Engineer: The target is the YubB ferredoxin-like domain-containing protein from Brevibacillus.

Target sequence: MAEELLYFTCKINNNDSFNELKSLFNKLKTAKEAGKLHDGDYVLWKSFFTEEKWSKFWNPSQQELDEYWSLYYSLPAEERDTDPRLNVPWDFESWLDAIASAEYTLVSCESVDQNLGRLEYDAWAFPYGSADTLRFLLRVFDCDIIEEETGYRK

Starting minibinder: RSRALREQLRMARAVQLLRAGEEDEIDFDAVFDEDGPVPEDPPDLADLYEASAPTLQPLFFMYSQLRRRR

Predicted starting complex, target first:
């Protein structure tokens, strides 16, 4: 019962990066369907990223991590969502965990026209936070998102 | 097999606690366990649907940190 797929449409800025993304997407799809993404083999999944793409994840030093949590807990709870000093990229482990936990299946990631790509997924429940993980995935692979349909309730 | 609704209710509870500054009350074992208990007084799912990445990302960070300490 997947009459309405959720999706991102993106501009492909680097075809080699998009081909790498397609390969990774299919590995994620297969592993998630098999329930193996929860195994947390971060070394394995990290190996699919070039150093340049890896550098886009948040890799804080201990000092940077301590500063983040110090700031986080110093703020009133209602300000934590909007303070730009807390606007950090996903760290790798949290990113992978969020994809593994999300209540959707990954469907396809294909070029659909010249420099146009499309990532489709099928949510059977609210994909809390995991739409942003897919948005981040596209950005890591140098895709500019131009349209998205990520609201389950729509 | 956990129901999608059960997982949504557990996550909505975590978001509710986080927004109230009561993150130390979050039962992470329950939130990210498919077989975890459902909250007795379930929160309004609207809290979850309105949550943005700045709310949910730190939740996953906290979970990751707790697992490493274990």
């Amino acid at each position: 019962m997947a009459e309405e797929l959720l999706y991102f449409t993106c501009k492909i800025n680097n075809n080699d990066s998009f081909n790498e993304l397609k390969s990774l997407f299919n590995k994620l799809k297969t592993a998630k369907e098999a329930g193996k993404l929860h195994d947390g083999d971060y070394v394995l999944w990290k190996s699919f990223f070039t150093e340049e793409k890896w550098s886009k994840f948040w890799n804080p030093s201990q000092q940077e991590l301590d500063e983040y949590w110090s700031l986080y807990y110093s703020l009133p709870a209602e300000e934590r969502d909007t303070d730009p000093r807390l606007n950090v990229p996903w760290d790798f482990e949290s990113w992978l965990d969020a994809i593994a936990s999300a209540e959707y299946t990954l469907v396809s990631c294909e070029s659909v026209d010249q420099n146009l790509g499309r990532l489709e997924y099928d949510a059977w429940a609210f994909p809390y936070g995991s739409a942003d993980t897919l948005r981040f995935l596209l950005r890591v692979f140098d895709c500019d998102i131009i349209e998205e349909e990520t609201g389950y309730r729509k | 097999r956990s129901r999608a609704l059960r997982e949504q209710l557990r996550m909505a509870r975590a978001v509710q606690l986080l927004r109230a500054g009561e993150e130390d009350e979050i039962d992470f074992d329950a939130v990210f366990d498919e077989d975890g208990p459902v909250p007795e007084d379930p929160p309004d799912l609207a809290d979850l649907y309105e949550a943005s990445a700045p709310t949910l990302q730190p939740l996953f960070f906290m979970y990751s940190q707790l697992r490493r300490r274990r």

Analyst: All structures and outcomes here are computed predictions, not laboratory measurements.

Engineer: In the binder, Ala4 on helix 1 grazes the target's Glu103, Trp124 and Ala125. Gln57 on helix 4 hydrogen-bonds to the target backbone at Val88 and Pro89 and rests against Trp90. What do Ala4→Val and Gln57→Trp do to binding?

Analyst: They impair predicted binding, and no reliable pose emerges. A bulky indole probably cannot reproduce glutamine's backbone bonds, though either mutation could be responsible.

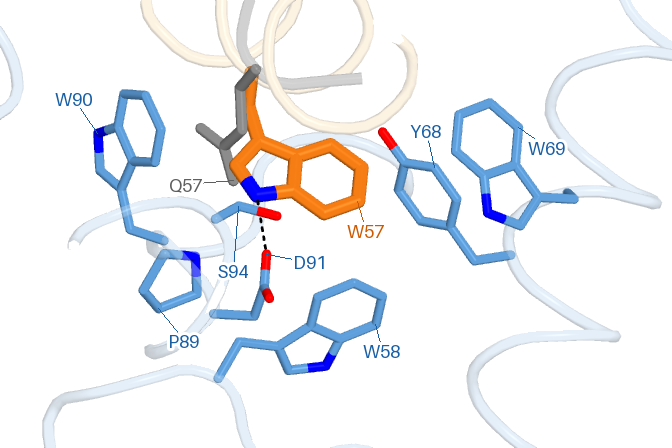
Gln57→Trp near target Pro89, Trp90 and Asp91, with the old side chain gray, the new one orange and target residues blue. Here and below, any dashes link polar atoms that lie close in one sampled model; the text follows the consensus of the predictions, so the two can differ.

Engineer: The binder's loop residue Glu23 lies against target Tyr73 and forms a salt bridge with Arg80. How's binding affected by Glu23→Ala?

Analyst: Very negatively, in the prediction. The binder's placement becomes uncertain, plausibly because alanine has neither the charge for Arg80 nor the reach for Tyr73.

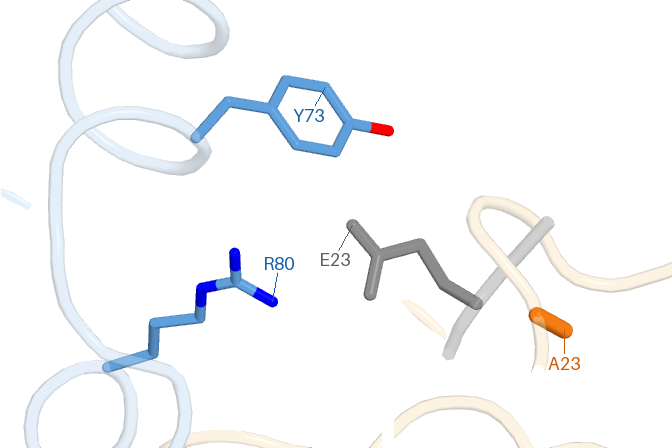
Glu23→Ala laid onto the earlier design's pose, beside target Tyr73 and Arg80.

Engineer: How does Glu23→Leu, replacing that same partner of target Tyr73 and Arg80, alter recognition?

Analyst: Predicted recognition worsens, though less than with alanine, and the pose is again unresolved. Leucine may preserve some packing, but both results suggest the carboxylate matters.

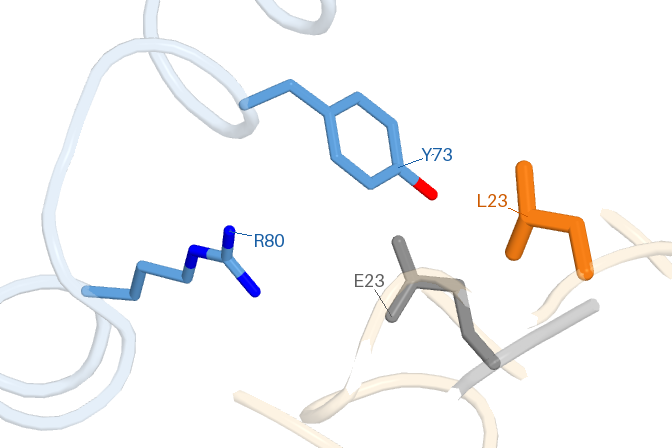
Glu23→Leu beside target Tyr73 and Arg80.

Engineer: Back to binder Gln57, with its bonds to the target backbone. Explain what Gln57→Phe does alone.

Analyst: It impairs predicted binding, leaving no dependable pose. Phenylalanine's ring cannot replace the amide's hydrogen bonds, which seem more valuable than aromatic bulk beside target Trp90.

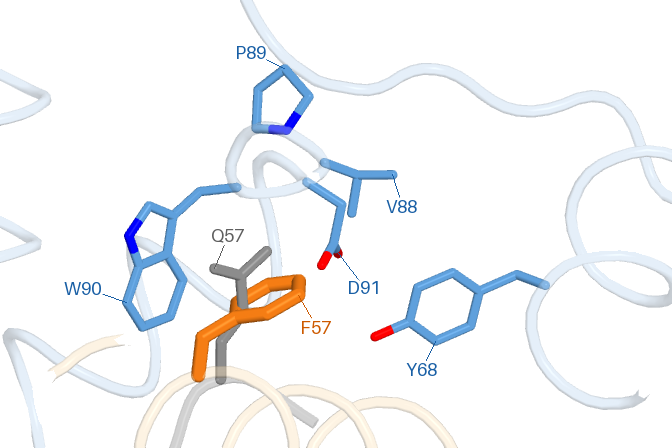
Gln57→Phe near target Val88, Pro89 and Trp90.

Engineer: On binder helix 4, Met62 nestles against target Trp69 and Tyr72, while Arg67 hydrogen-bonds to target Tyr42 and pairs with Asp97. How's binding affected by Met62→Tyr with Arg67→Gly?

Analyst: It is predicted to suffer badly, with no clear placement. Glycine removes the charged side chain and may loosen the helix, while tyrosine may fit less readily than flexible methionine. Their effects can't be separated here.

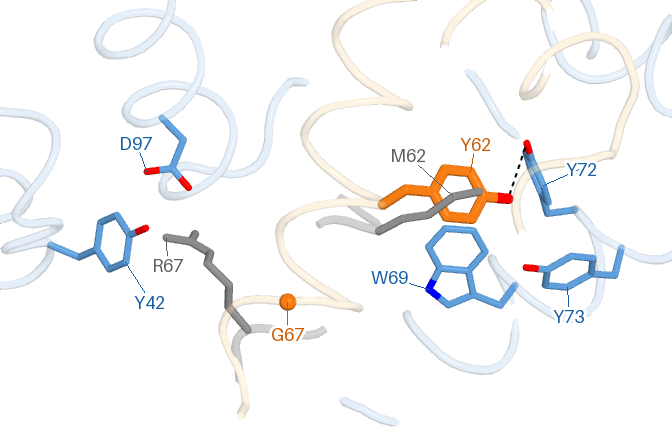
Met62→Tyr and Arg67→Gly with target Tyr42, Trp69, Tyr72 and Asp97.

Engineer: Binder Glu7, on helix 1, sits near the like-charged target Glu103. Binder Leu48 and Tyr49, on helix 3, contact target Phe126. How do Glu7→Arg, Leu48→Ile and Tyr49→Leu alter recognition?

Analyst: Predicted recognition is about unchanged, so the start remains the working design. Arg7 pairs with Glu103 and bonds to the target's Ser101 backbone, and binder Arg19 pairs with target Asp81. However, Ile48 disengages, Leu49 only brushes Phe126 and Pro127, and binder Ala53 leaves target Asp132. Better charge pairing may offset poorer packing.

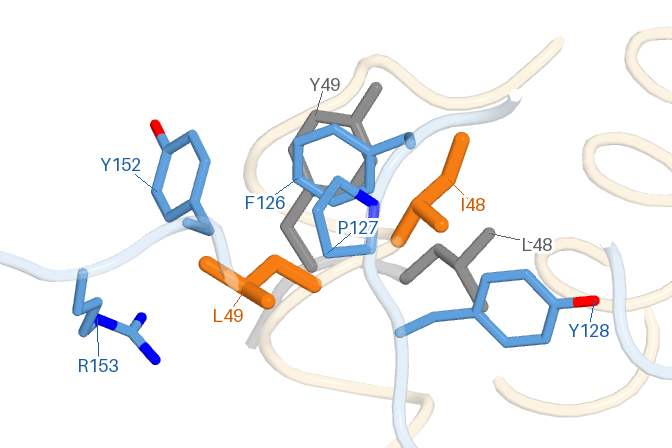
Tyr49→Leu and Leu48→Ile near target Phe126, Pro127 and Tyr128.

Engineer: Binder Phe32, on helix 2, skims target Ser101. On helix 4, Pro58 meets target Tyr72, and Ser64 hydrogen-bonds to target Glu93. What do Phe32→Thr, Pro58→Tyr and Ser64→His do to binding?

Analyst: They impair it in the prediction. The new rings might crowd the interface, or losing Phe32 might unsettle the binder's fold, but without a trustworthy pose the cause stays open.

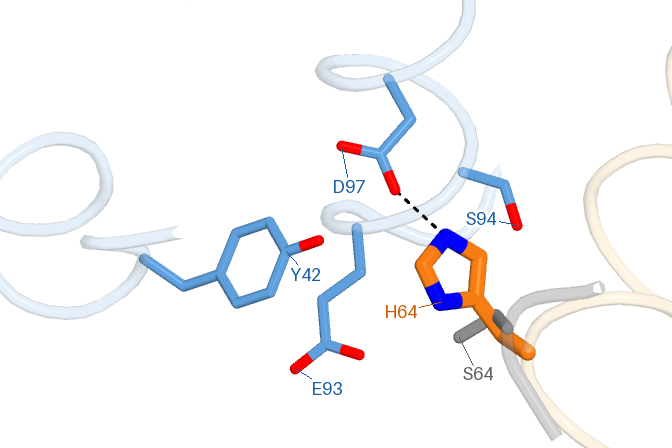
Ser64→His near target Glu93, Ser94 and Asp97.

Engineer: How's binding affected by Pro58→Arg alone, where the binder's proline leans on target Tyr72?

Analyst: Positively, by prediction, and this mutant becomes the working design. Arg58 keeps the Tyr72 contact, hydrogen-bonds to target Tyr68 and the Arg80 backbone, and forms a salt bridge with Asp81. Its long, positive side chain seems to suit this aromatic and acidic patch, outweighing some packing lost elsewhere.

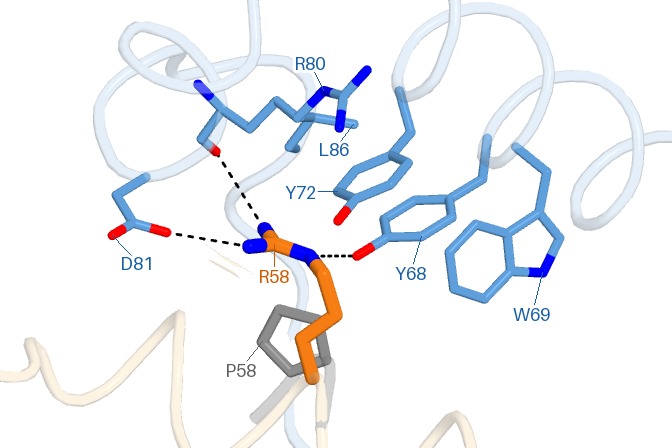
Pro58→Arg among target Tyr68, Tyr72, Arg80 and Asp81.

Engineer: Binder Leu18, on helix 1, grazes target Tyr72, and binder Leu48 now rests on target Tyr128. How do Leu18→Ile and Leu48→Pro alter recognition?

Analyst: Modelled recognition is essentially unchanged, and neither is kept. Ile18 stays marginal, while Pro48 meets target Tyr152 instead. Binder Gln8 and Arg19 gain contacts with target Glu103 and Asp81, respectively, without evident benefit. Position 48 appears tolerant.

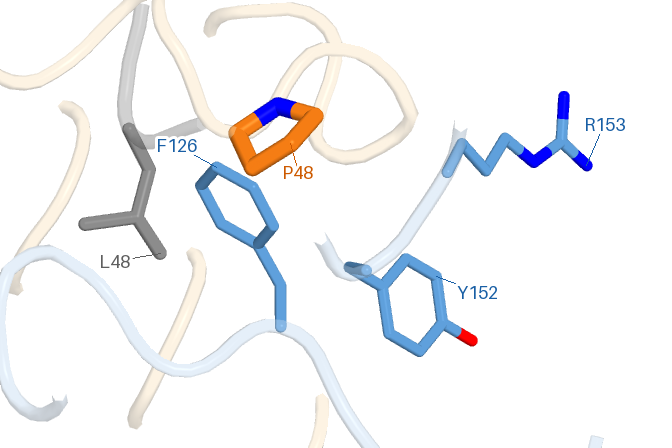
Leu48→Pro near target Phe126, Tyr152 and Arg153, with the old binder laid onto the new pose.

Engineer: Binder Arg67 links target Tyr42 and Asp97. Explain what Arg67→Asn does to binding.

Analyst: It impairs predicted binding. Asn67 finds no lasting partner, and binder Ser64 loses its bond to target Glu93. As with glycine, the likely problem is too little reach and no positive charge.

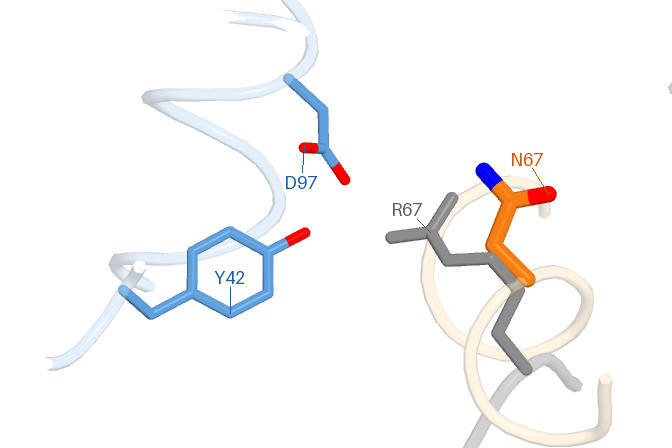
Arg67→Asn with target Tyr42 and Asp97.

Engineer: On binder helix 4, Thr55 hydrogen-bonds to target Asp81, Leu56 covers target Tyr128 and Gly129, and Met62 contacts target Trp69 and Tyr72. How's binding affected by Thr55→Asp, Leu56→Ala and Met62→Trp?

Analyst: Predicted binding falls sharply, with no credible pose. Each mutation is suspect: aspartate could repel Asp81, alanine gives up hydrophobic surface, and tryptophan may crowd the target's rings.

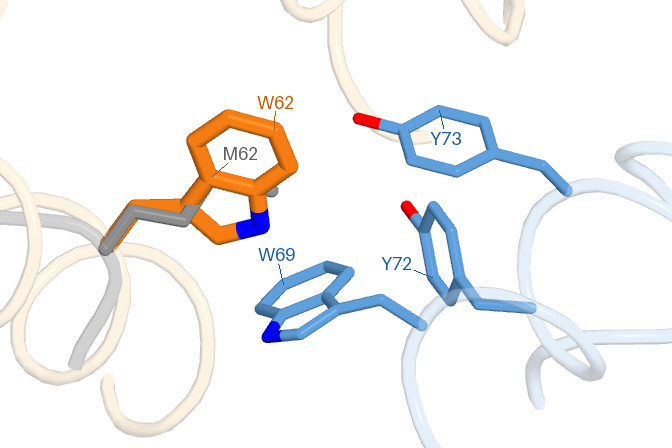
Met62→Trp beside target Trp69, Tyr72 and Tyr73.

Engineer: Binder Gln8, on helix 1, lightly touches target Ala125 and Phe126, while binder Ser64 bonds to target Glu93. How do Gln8→Glu and Ser64→Val alter recognition?

Analyst: Predicted recognition improves, and both enter the working design. Glu8 settles against Ala125 and hydrogen-bonds to the Phe126 backbone. Val64 trades a hydrogen bond for packing against target Glu93 and Ser94. Binder Phe61 regains contact with target Tyr68, though binder Phe60 loses a backbone bond to Ser94. The carboxylate's hydrogen bond, valine's snug fit or both could explain the gain.

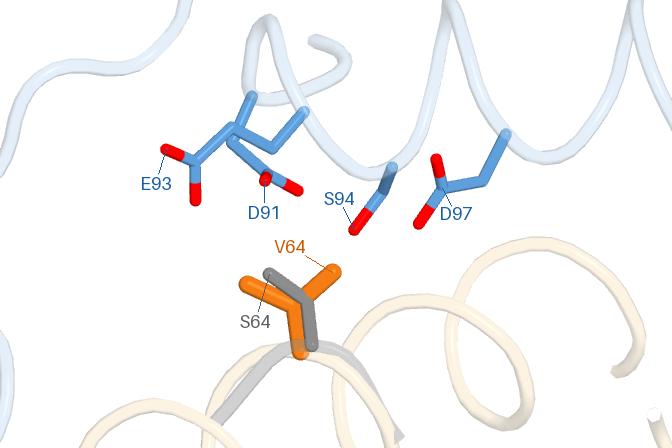
Ser64→Val near target Glu93 and Ser94.

Engineer: Binder Tyr49 contacts target Phe126, the binder's loop residue Ala51 has no regular partner, and its Gln57 holds the target backbone. What do Tyr49→Lys, Ala51→Ile and Gln57→Gly do to binding?

Analyst: They impair computed binding. Lys49 shifts to target Tyr152, Ile51 remains unengaged, and Gly57 merely skims target Trp90 and Ser94. Binder Arg58 also loses its salt bridge. Removing glutamine's backbone bonds is a plausible cause, consistent with the other mutants at 57, though not isolated here.

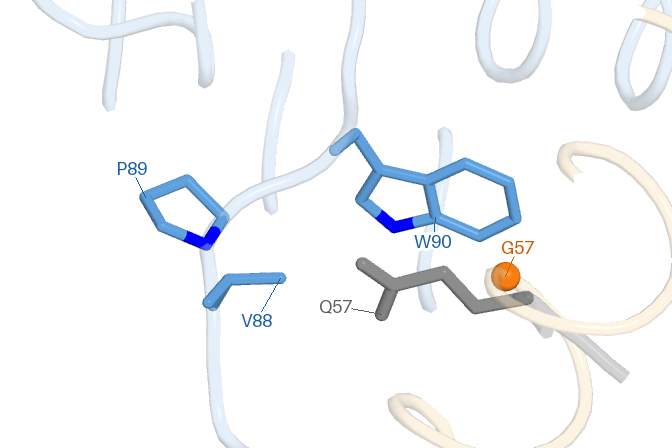
Gln57→Gly with target Val88, Pro89 and Trp90.

Engineer: Binder Leu56 lies over target Tyr128 and Gly129. How's binding affected by Leu56→Val?

Analyst: Very negatively, according to the prediction. Val56 makes no consistent contact, and the binder adopts a different pose. Valine is shorter, branches nearer the backbone and favors helices less, so leucine's reach and shape probably help seat helix 4.

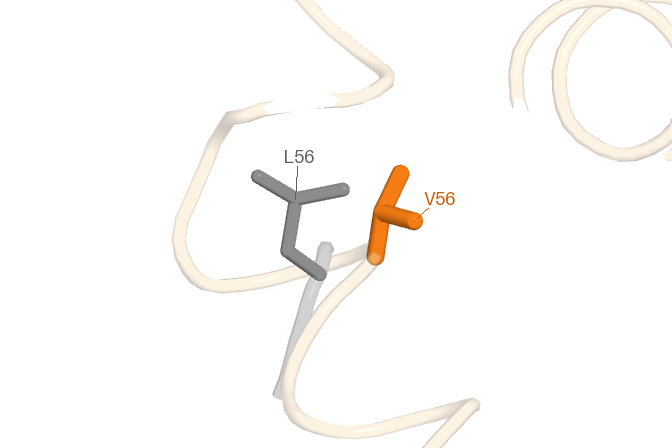
Leu56→Val with the old binder laid onto the new pose and no target residue close enough to draw.

Engineer: Binder Tyr49 touches target Phe126. On helix 4, Val64 meets target Glu93 and Ser94, and Gln65 meets target Leu65. How do Tyr49→Leu, Val64→Arg and Gln65→Tyr alter recognition?

Analyst: Predicted recognition worsens. Leu49 retains Phe126, Arg64 bonds to target Tyr42 and Asp97, and Tyr65 adds a hydrogen bond to target Asp91. But binder Gln57 loses its bond to target Pro89, and binder Phe60 and Phe61 lose some packing. The larger side chains may win their contacts by disturbing more useful ones.

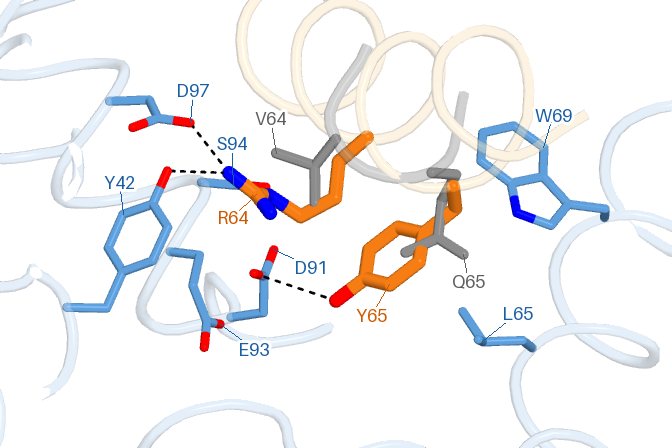
Val64→Arg and Gln65→Tyr with target Tyr42, Leu65, Asp91, Glu93 and Asp97.

Engineer: Arg1, in the binder's opening loop, has no stable target contact, and its Glu7 sits near target Glu103. Phe60, on helix 4, lies along target Ser94, Asp97, Ala98 and Ser101. Explain what Arg1→Trp, Glu7→Ser and Phe60→Tyr do to binding.

Analyst: They enhance predicted binding, and all join the working design. Trp1 stays unengaged, Ser7 removes a like charge near Glu103, and Tyr60 hydrogen-bonds to Ser101 while adding contact with target Trp90. Reduced repulsion and tyrosine's hydroxyl are both plausible contributors, but neither is tested alone.

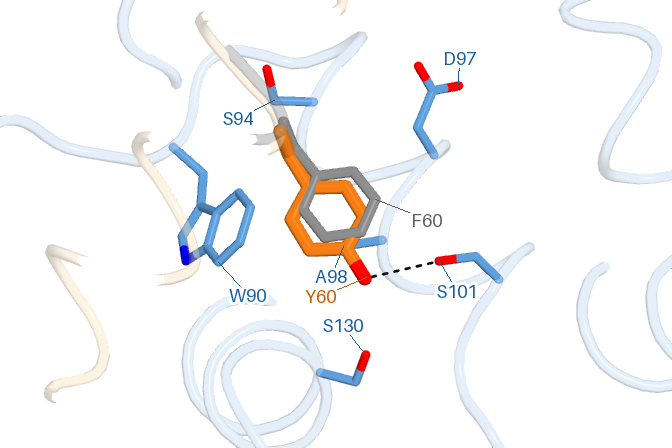
Phe60→Tyr among target Trp90, Ser94, Asp97, Ala98 and Ser101.

Engineer: Binder Ala53, early in helix 4, rests against target Asp132. How's binding affected by Ala53→Pro?

Analyst: Negatively, in the prediction, so alanine stays. Pro53 still meets Asp132, and binder Ala4 and Glu8 even gain packing, so the contacts don't explain the decline.

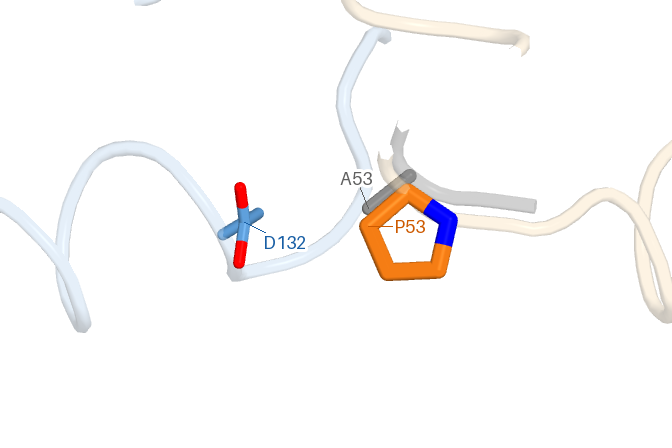
Ala53→Pro beside target Asp132.

Engineer: Which design comes out best overall?

Analyst: The one carrying Arg1→Trp, Glu7→Ser, Gln8→Glu, Pro58→Arg, Phe60→Tyr and Ser64→Val. Its predicted binding is far better than the start's, and its interface is modelled with confidence.

Final sequence: WSRALRSELRMARAVQLLRAGEEDEIDFDAVFDEDGPVPEDPPDLADLYEASAPTLQRLYFMYVQLRRRR

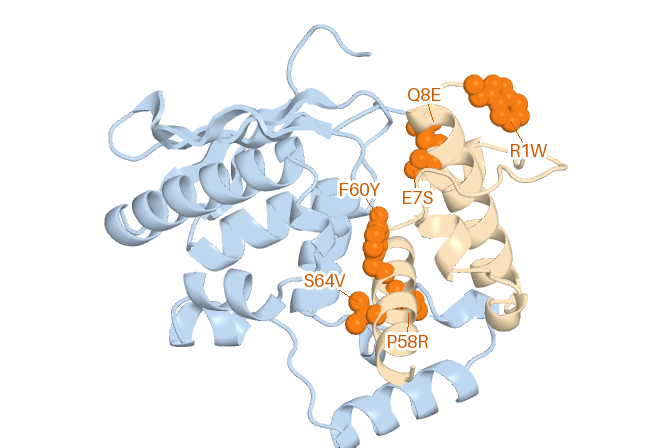
The final complex, with the target pale blue, the binder pale orange and side chains that differ from the start as orange spheres.

Engineer: What does this target want from a binder?

Analyst: The predictions favor an interface carried by binder helix 4. Single mutations support leucine at 56 against target Tyr128 and Gly129, glutamine at 57 for the target backbone, and arginines at 58 and 67 for target Asp81 and Asp97. Outside that helix, they support glutamate at 23 for target Arg80.

Grouped mutations suggest, less firmly, tyrosine at binder position 60, compact valine at 64, flexible methionine at 62, glutamate at 8 and no negative charge at 7. Binder Phe61 sits among the target's aromatic rings and binder Arg68 pairs with target Glu93, though neither is varied.

The predictions disfavor shortening binder Leu56, replacing Gln57 with a ring, removing the charge at 23 or 67, and putting proline at 53. Extra bulk at 62, 64 or 65 appears only in mutants predicted to bind worse, even when it adds contacts.